# Nanobody mutations against a STAS-like domain

The target is a STAS-like domain-containing protein from Actinomycetes.

Target sequence: MSKSTRGRLVLRRHIKVVEYAGTFAENKDAAAVIRDTWLLPALKRSADEVEMDFENVEYATQSFIHAMLAKVIRTNGEWLDLITFSNCSDAVQGIIEIVVDYAQETD

Starting nanobody: EVQLVESGGGQVETGGSLRLSCQASGSVGRIRAYAWFRQRPGKEREFVATILSRVPIVTYGSSVKGRFTISRDNAKSTVYLQMNSLKPEDTAVYYCYAEMPLGESWGQGTQVTVSS

This is the structural model for those sequences.
Amino acid sequence: MSKSTRGRLVLRRHIKVVEYAGTFAENKDAAAVIRDTWLLPALKRSADEVEMDFENVEYATQSFIHAMLAKVIRTNGEWLDLITFSNCSDAVQGIIEIVVDYAQETD
Amino acid sequence: EVQLVESGGGQVETGGSLRLSCQASGSVGRIRAYAWFRQRPGKEREFVATILSRVPIVTYGSSVKGRFTISRDNAKSTVYLQMNSLKPEDTAVYYCYAEMPLGESWGQGTQVTVSS
């Protein structure tokens, strides 16, 4: 019996941070929009993978990255297996590493 | 002392897809980054993609950007390479690589062949 592949579609969400926060990502309200509109809903559906694309984001403040990621990581640290961060400058990578490390060490 | 075992290679036609897997064992907690490299016949190994272990920051080689996706499953100590829109130029042996503070490990490689 020929069986068609049936399963839930695994969606990969692609979020272009520059479209919300511009080339200098500092606005915490923009971070909250990304978090609450796109990131949290995608992760809560389970199996949705999320690419956070920092192309054309030259700088990001620690407060912006914290506002976007800290609650997500503290809600479920295993969600980091569903997220990737792409096209990061050295500065943005460094900030993401700091925020993720602090969020995972909270207790 | 980390061992890496690749799987998922094979033959596929142009435009097709393959998913490679690389399972790590041993001192996996020491791994700082996973990467995929490839070696075409008669050529030097070239960088394909990397993902940092603690924070999933990814980087791609220019020839594969937009077509390949690296991802991981920390619970299984496994890293993946999803290869879409394959071209004959992607024909190579693909190697999994792991970087540790005091060294590196390479897999034995898996052959990917893309026919025209």

The site centers on a target strand, I83 to S86, bordered by loops and by helical residues including D81, Q93, E97 and D101. The nanobody's CDR2 loop lies along this strand, with P56 and V58 hydrogen-bonding to target F85, backbone to backbone. Numbering is sequential along each chain, not by an antibody scheme.

All structures and binding effects here are computed, and none has been measured. Each candidate mutates the reference, the best nanobody so far, and is compared with it.

## L102G and E104S

What happens when CDR3 takes L102G and E104S?

Result: Computed binding goes up, and this candidate becomes the reference. Neither position touches the target steadily before or after, so contacts do not explain the gain.

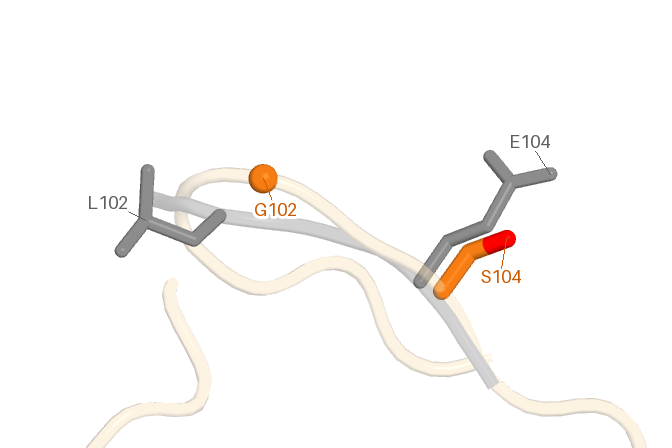
L102G and E104S have no target residue near enough to draw; close-ups show old side chains in gray, new ones in orange and target residues in blue. These views use one predicted model apiece and draw its polar contacts as dashes; the description keeps to bonds found in a majority of the models.

## P56H

How does P56H fare beside the target strand?

Result: It is predicted to impair binding and is dropped. Histidine keeps the backbone bond to target F85 and touches D81, but loses proline's packing against L80, I83, T84 and F85. Nanobody R72 also loses its salt bridge to target D81, which nanobody N74 now hydrogen-bonds. The lost packing may lack an adequate replacement.

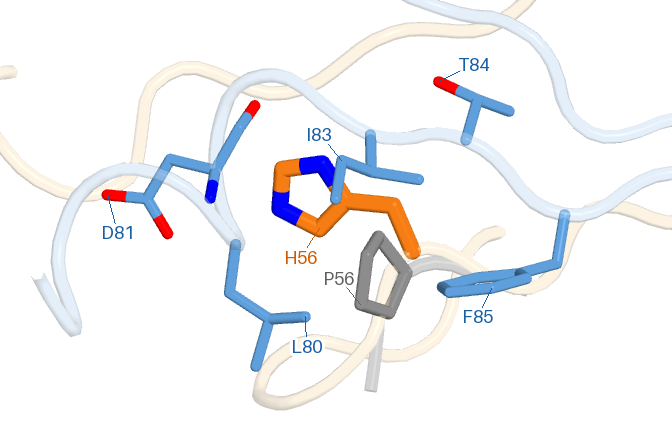
P56H with target L80, D81, I83, T84 and F85.

## I51L and I57M

What do I51L and I57M do to CDR2?

Result: The pair is predicted to be very harmful and is discarded. Nanobody I51 only grazes target T84, whereas I57 rests against F85, C88 and Q93. The candidate cannot be placed reliably, and either mutation could be responsible.

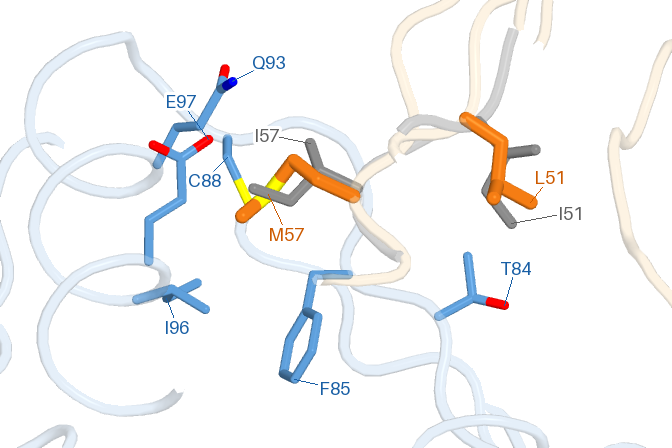
I51L and I57M with target T84, F85, C88, Q93, I96 and E97.

## V55M and I57Y

What follows from the larger side chains of V55M and I57Y?

Result: Computed binding goes down sharply, so the reference stays. Nanobody V55 sits against target F85, E97 and V100, with I57 also meeting F85. Extra bulk may crowd this patch, but the candidate has no dependable binding position to inspect.

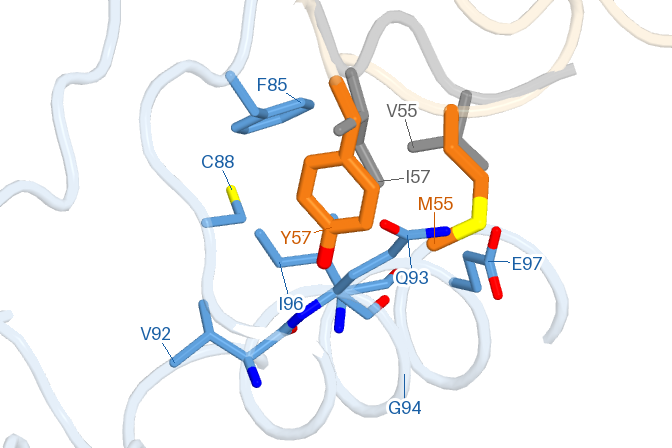
V55M and I57Y, overlaid on the reference's pose, with target F85, C88, Q93, I96 and E97.

## P56L and V58Y

What about P56L with V58Y?

Result: This candidate is far inferior by the score and is set aside. Both original residues bond to the backbone of target F85, and nanobody V58 also lies against T84 and S86. No trustworthy complex emerges, perhaps because a larger side chain disturbs that pairing.

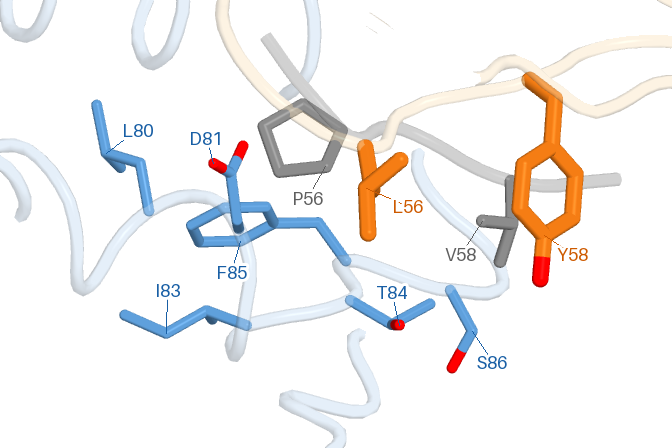
P56L and V58Y with target L80, D81, I83, T84, F85 and S86.

## L52D

How does L52D, which adds a negative charge, affect the nanobody?

Result: It is predicted to impair binding severely and is not kept. Leucine lightly brushes target Q93 and E97; with aspartate, the nanobody's placement becomes uncertain. Repulsion from E97 is a plausible cause.

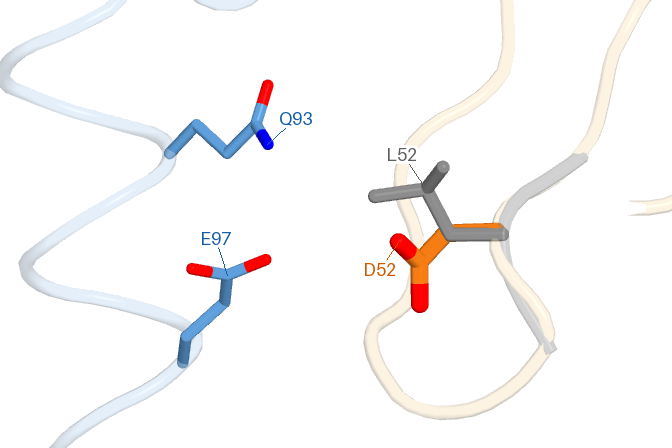
L52D, overlaid on the reference's pose, with target Q93 and E97.

## I57Q

What does the polar substitution I57Q do?

Result: Computed binding falls steeply, and the reference stands. Isoleucine's fit against target F85, C88 and Q93 gives way to an unreliable pose. Glutamine's amide probably suits this largely nonpolar patch poorly.

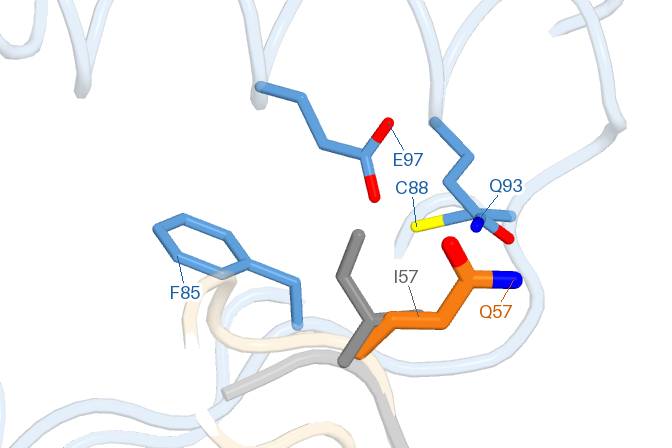
I57Q, overlaid on the reference's pose, with target F85, C88, Q93 and E97.

## P56K

How does P56K, which adds a positive charge, compare?

Result: It is predicted to improve binding and joins the reference. Lysine keeps the backbone bond to target F85, forms a salt bridge with E49, hydrogen-bonds to the D81 backbone and lies along D81 and I83. Its long, charged side chain seems to repay the loss of proline's packing against L80, T84 and F85. The gain comes even though nanobody V55 loses target E97 and V100, and nanobody K65 loses its hydrogen bond to target N87.

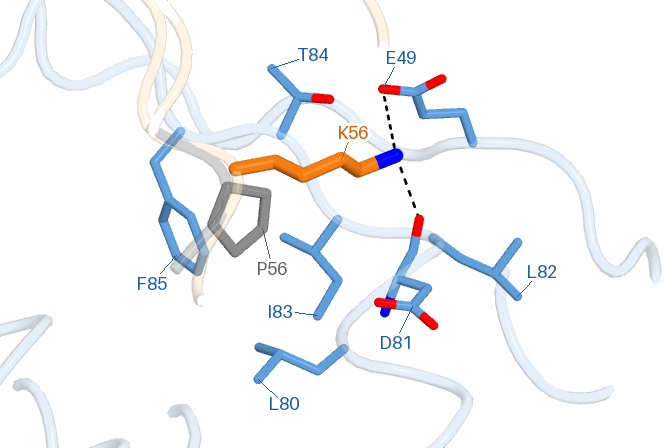
P56K with target E49, L80, D81, I83, T84 and F85.

## S53A

What is the effect of removing a hydroxyl through S53A?

Result: It is predicted to be harmless but no help, and is not adopted. Neither side chain engages the target steadily. Nanobody K65 regains its bond to target N87, apparently to little effect.

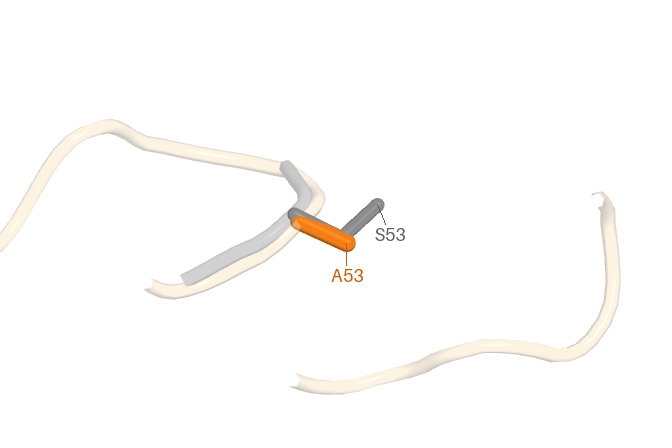
S53A, with no target residue near enough to draw.

## L52F and I57R

What comes of combining L52F with I57R?

Result: The combination is predicted to be very harmful and is left behind. In the reference, nanobody L52 leans on target Q93 and E97, and I57 nestles among F85, C88, Q93 and I96. The candidate finds no convincing placement; added bulk or a partly buried charge could be why.

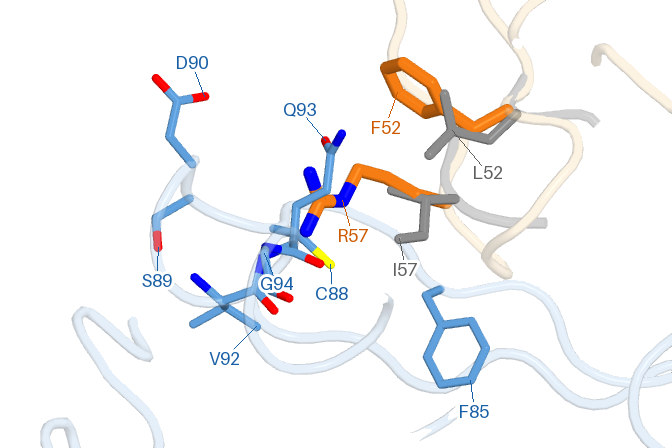
L52F and I57R, overlaid on the reference's pose, with target F85, C88, D90 and Q93.

## A33S and R54K

How do A33S in CDR1 and R54K in CDR2 perform together?

Result: This candidate is superior by the score and becomes the reference. Nanobody position 33 makes no steady contact either way. R54, having lost its starting salt bridge to target D101, only skims L80 and Q104; lysine restores the bridge. Nanobody K65 also bonds to target N87 again. The bridge may contribute, but neither mutation is tested alone.

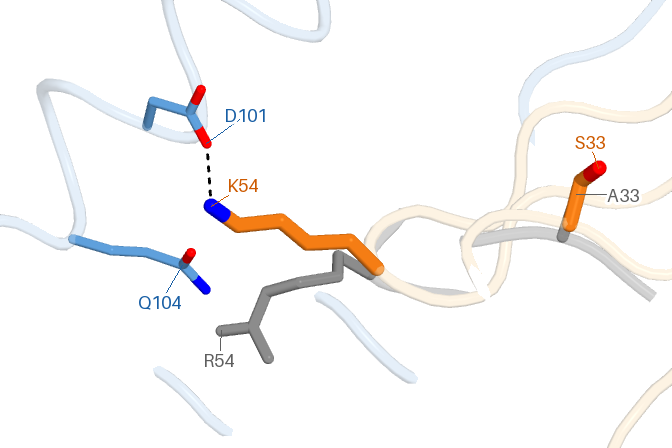
A33S and R54K with target D101 and Q104.

## R32N and I57L

Where do R32N and I57L take the design?

Result: Computed binding goes down greatly, and neither is retained. Leucine meets the same target residues as isoleucine, F85, C88, Q93 and I96, while nanobody position 32 has no steady contact before or after. The contacts do not account for the drop.

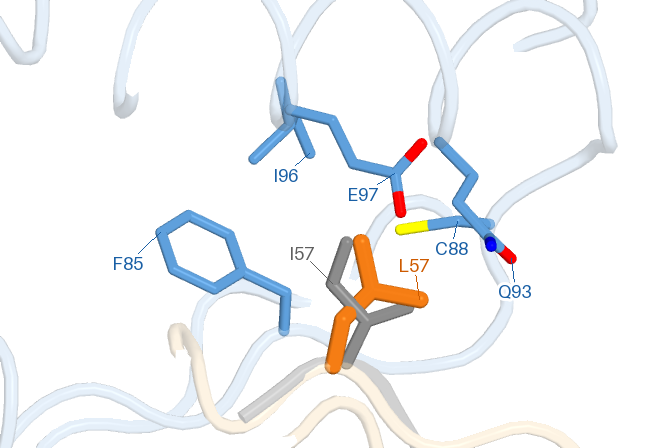
I57L with target F85, C88, Q93, I96 and E97.

## I57A

What happens when I57A shortens the side chain?

Result: It is predicted to impair binding greatly, so isoleucine stays. Alanine scarcely reaches target F85 and Q93 and loses C88 and I96, while nanobody V58 loses target T84. A new hydrogen bond from nanobody T59 to target Q93 apparently cannot offset the underfilled patch.

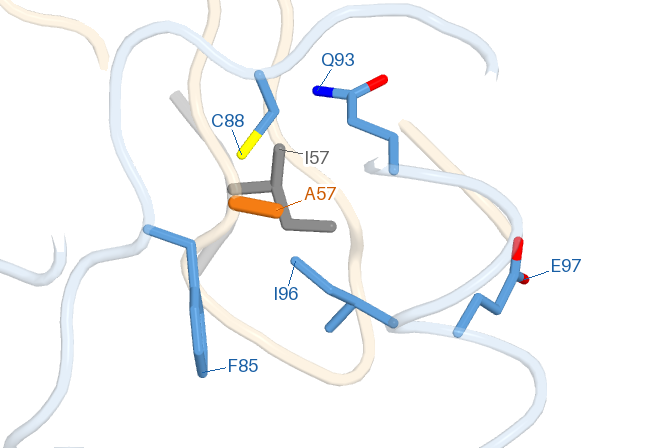
I57A with target F85, C88, Q93, I96 and E97.

## K54R and K56A

How does the nanobody respond to K54R with K56A?

Result: The candidate is inferior by the score, and both lysines remain. Arginine still bridges to target D101. Alanine keeps only the backbone bond to F85, giving up E49, D81 and I83. That loss is the likelier cause, though the mutations are not separated.

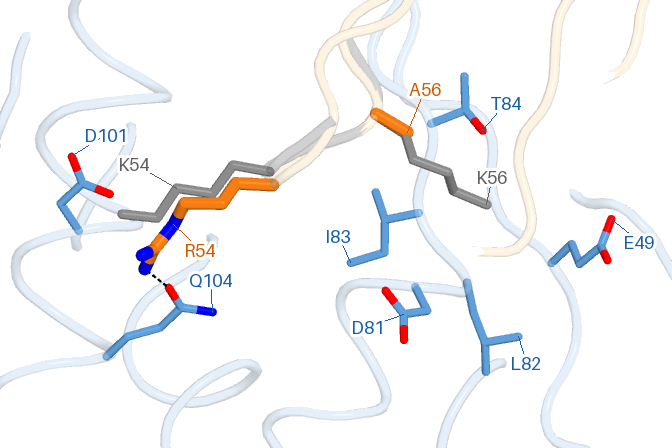
K54R and K56A with target E49, D81, I83, D101 and Q104.

## R32G

What does R32G do in CDR1?

Result: It is predicted to be harmful and is not carried forward. Neither residue contacts the target steadily, yet nanobody K56 loses its salt bridge to target E49. The effect may be indirect, through loop shape or reduced positive charge near an acidic surface.

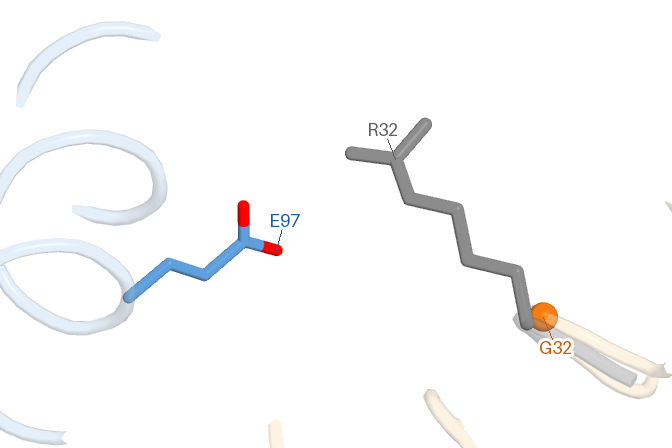
R32G with target E97.

## K54W and V58Y

What about the aromatic pair K54W and V58Y?

Result: Computed binding drops sharply, leaving the reference unchanged. Lysine bridges to target D101, and valine adjoins T84, F85 and S86; the candidate has no reliable pose. Tryptophan cannot form that bridge, and tyrosine may crowd the strand, but their effects cannot be told apart.

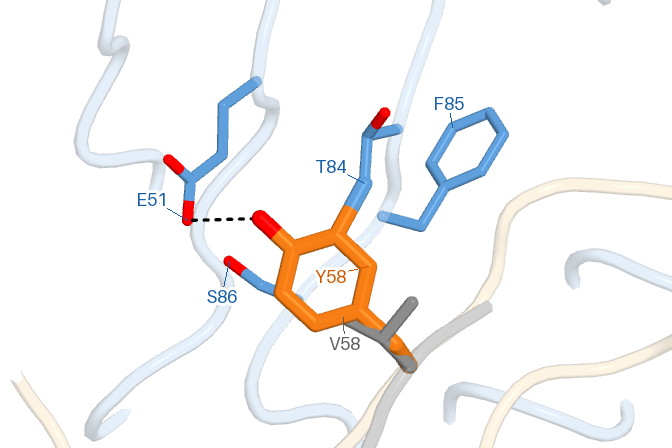
V58Y with target E51, T84, F85 and S86.

## The resulting design

The best design carries A33S, R54K, P56K, L102G and E104S. Its predicted binding is far better than the start's, with moderate confidence in the modelled interface.

Final nanobody: EVQLVESGGGQVETGGSLRLSCQASGSVGRIRSYAWFRQRPGKEREFVATILSKVKIVTYGSSVKGRFTISRDNAKSTVYLQMNSLKPEDTAVYYCYAEMPGGSSWGQGTQVTVSS

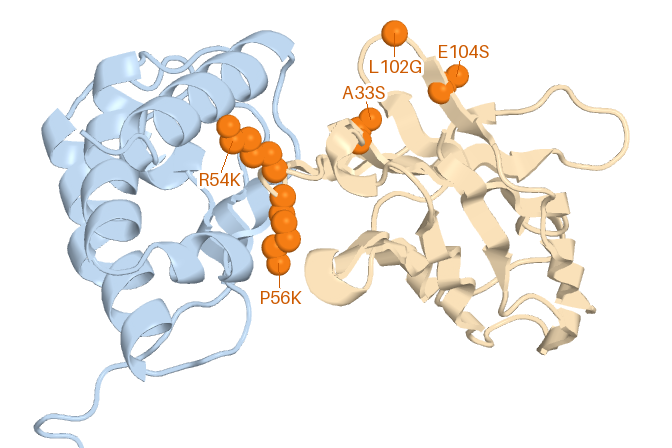
The final complex, with the target in pale blue, the nanobody in pale orange and the changed side chains as orange spheres.

## What this target wants

The predictions favor a CDR2 that pairs with the target strand, bonding to the F85 backbone through nanobody positions 56 and 58. They favor hydrophobic side chains of moderate size around it: L52 by target Q93 and E97, V55 by F85 and V100, I57 among F85, C88, Q93 and I96, and V58 by T84 and S86. Flanking positive charges suit the acidic surroundings, with nanobody K54 reaching target D101 and K56 reaching E49 and D81.

The predictions argue against replacing nanobody I57: alanine and glutamine each fare much worse alone, as does every pair that changes it. They also disfavor aspartate at 52, histidine at 56 and glycine at 32. Larger side chains at 52, 55 and 58 look risky, although these appear only alongside other mutations.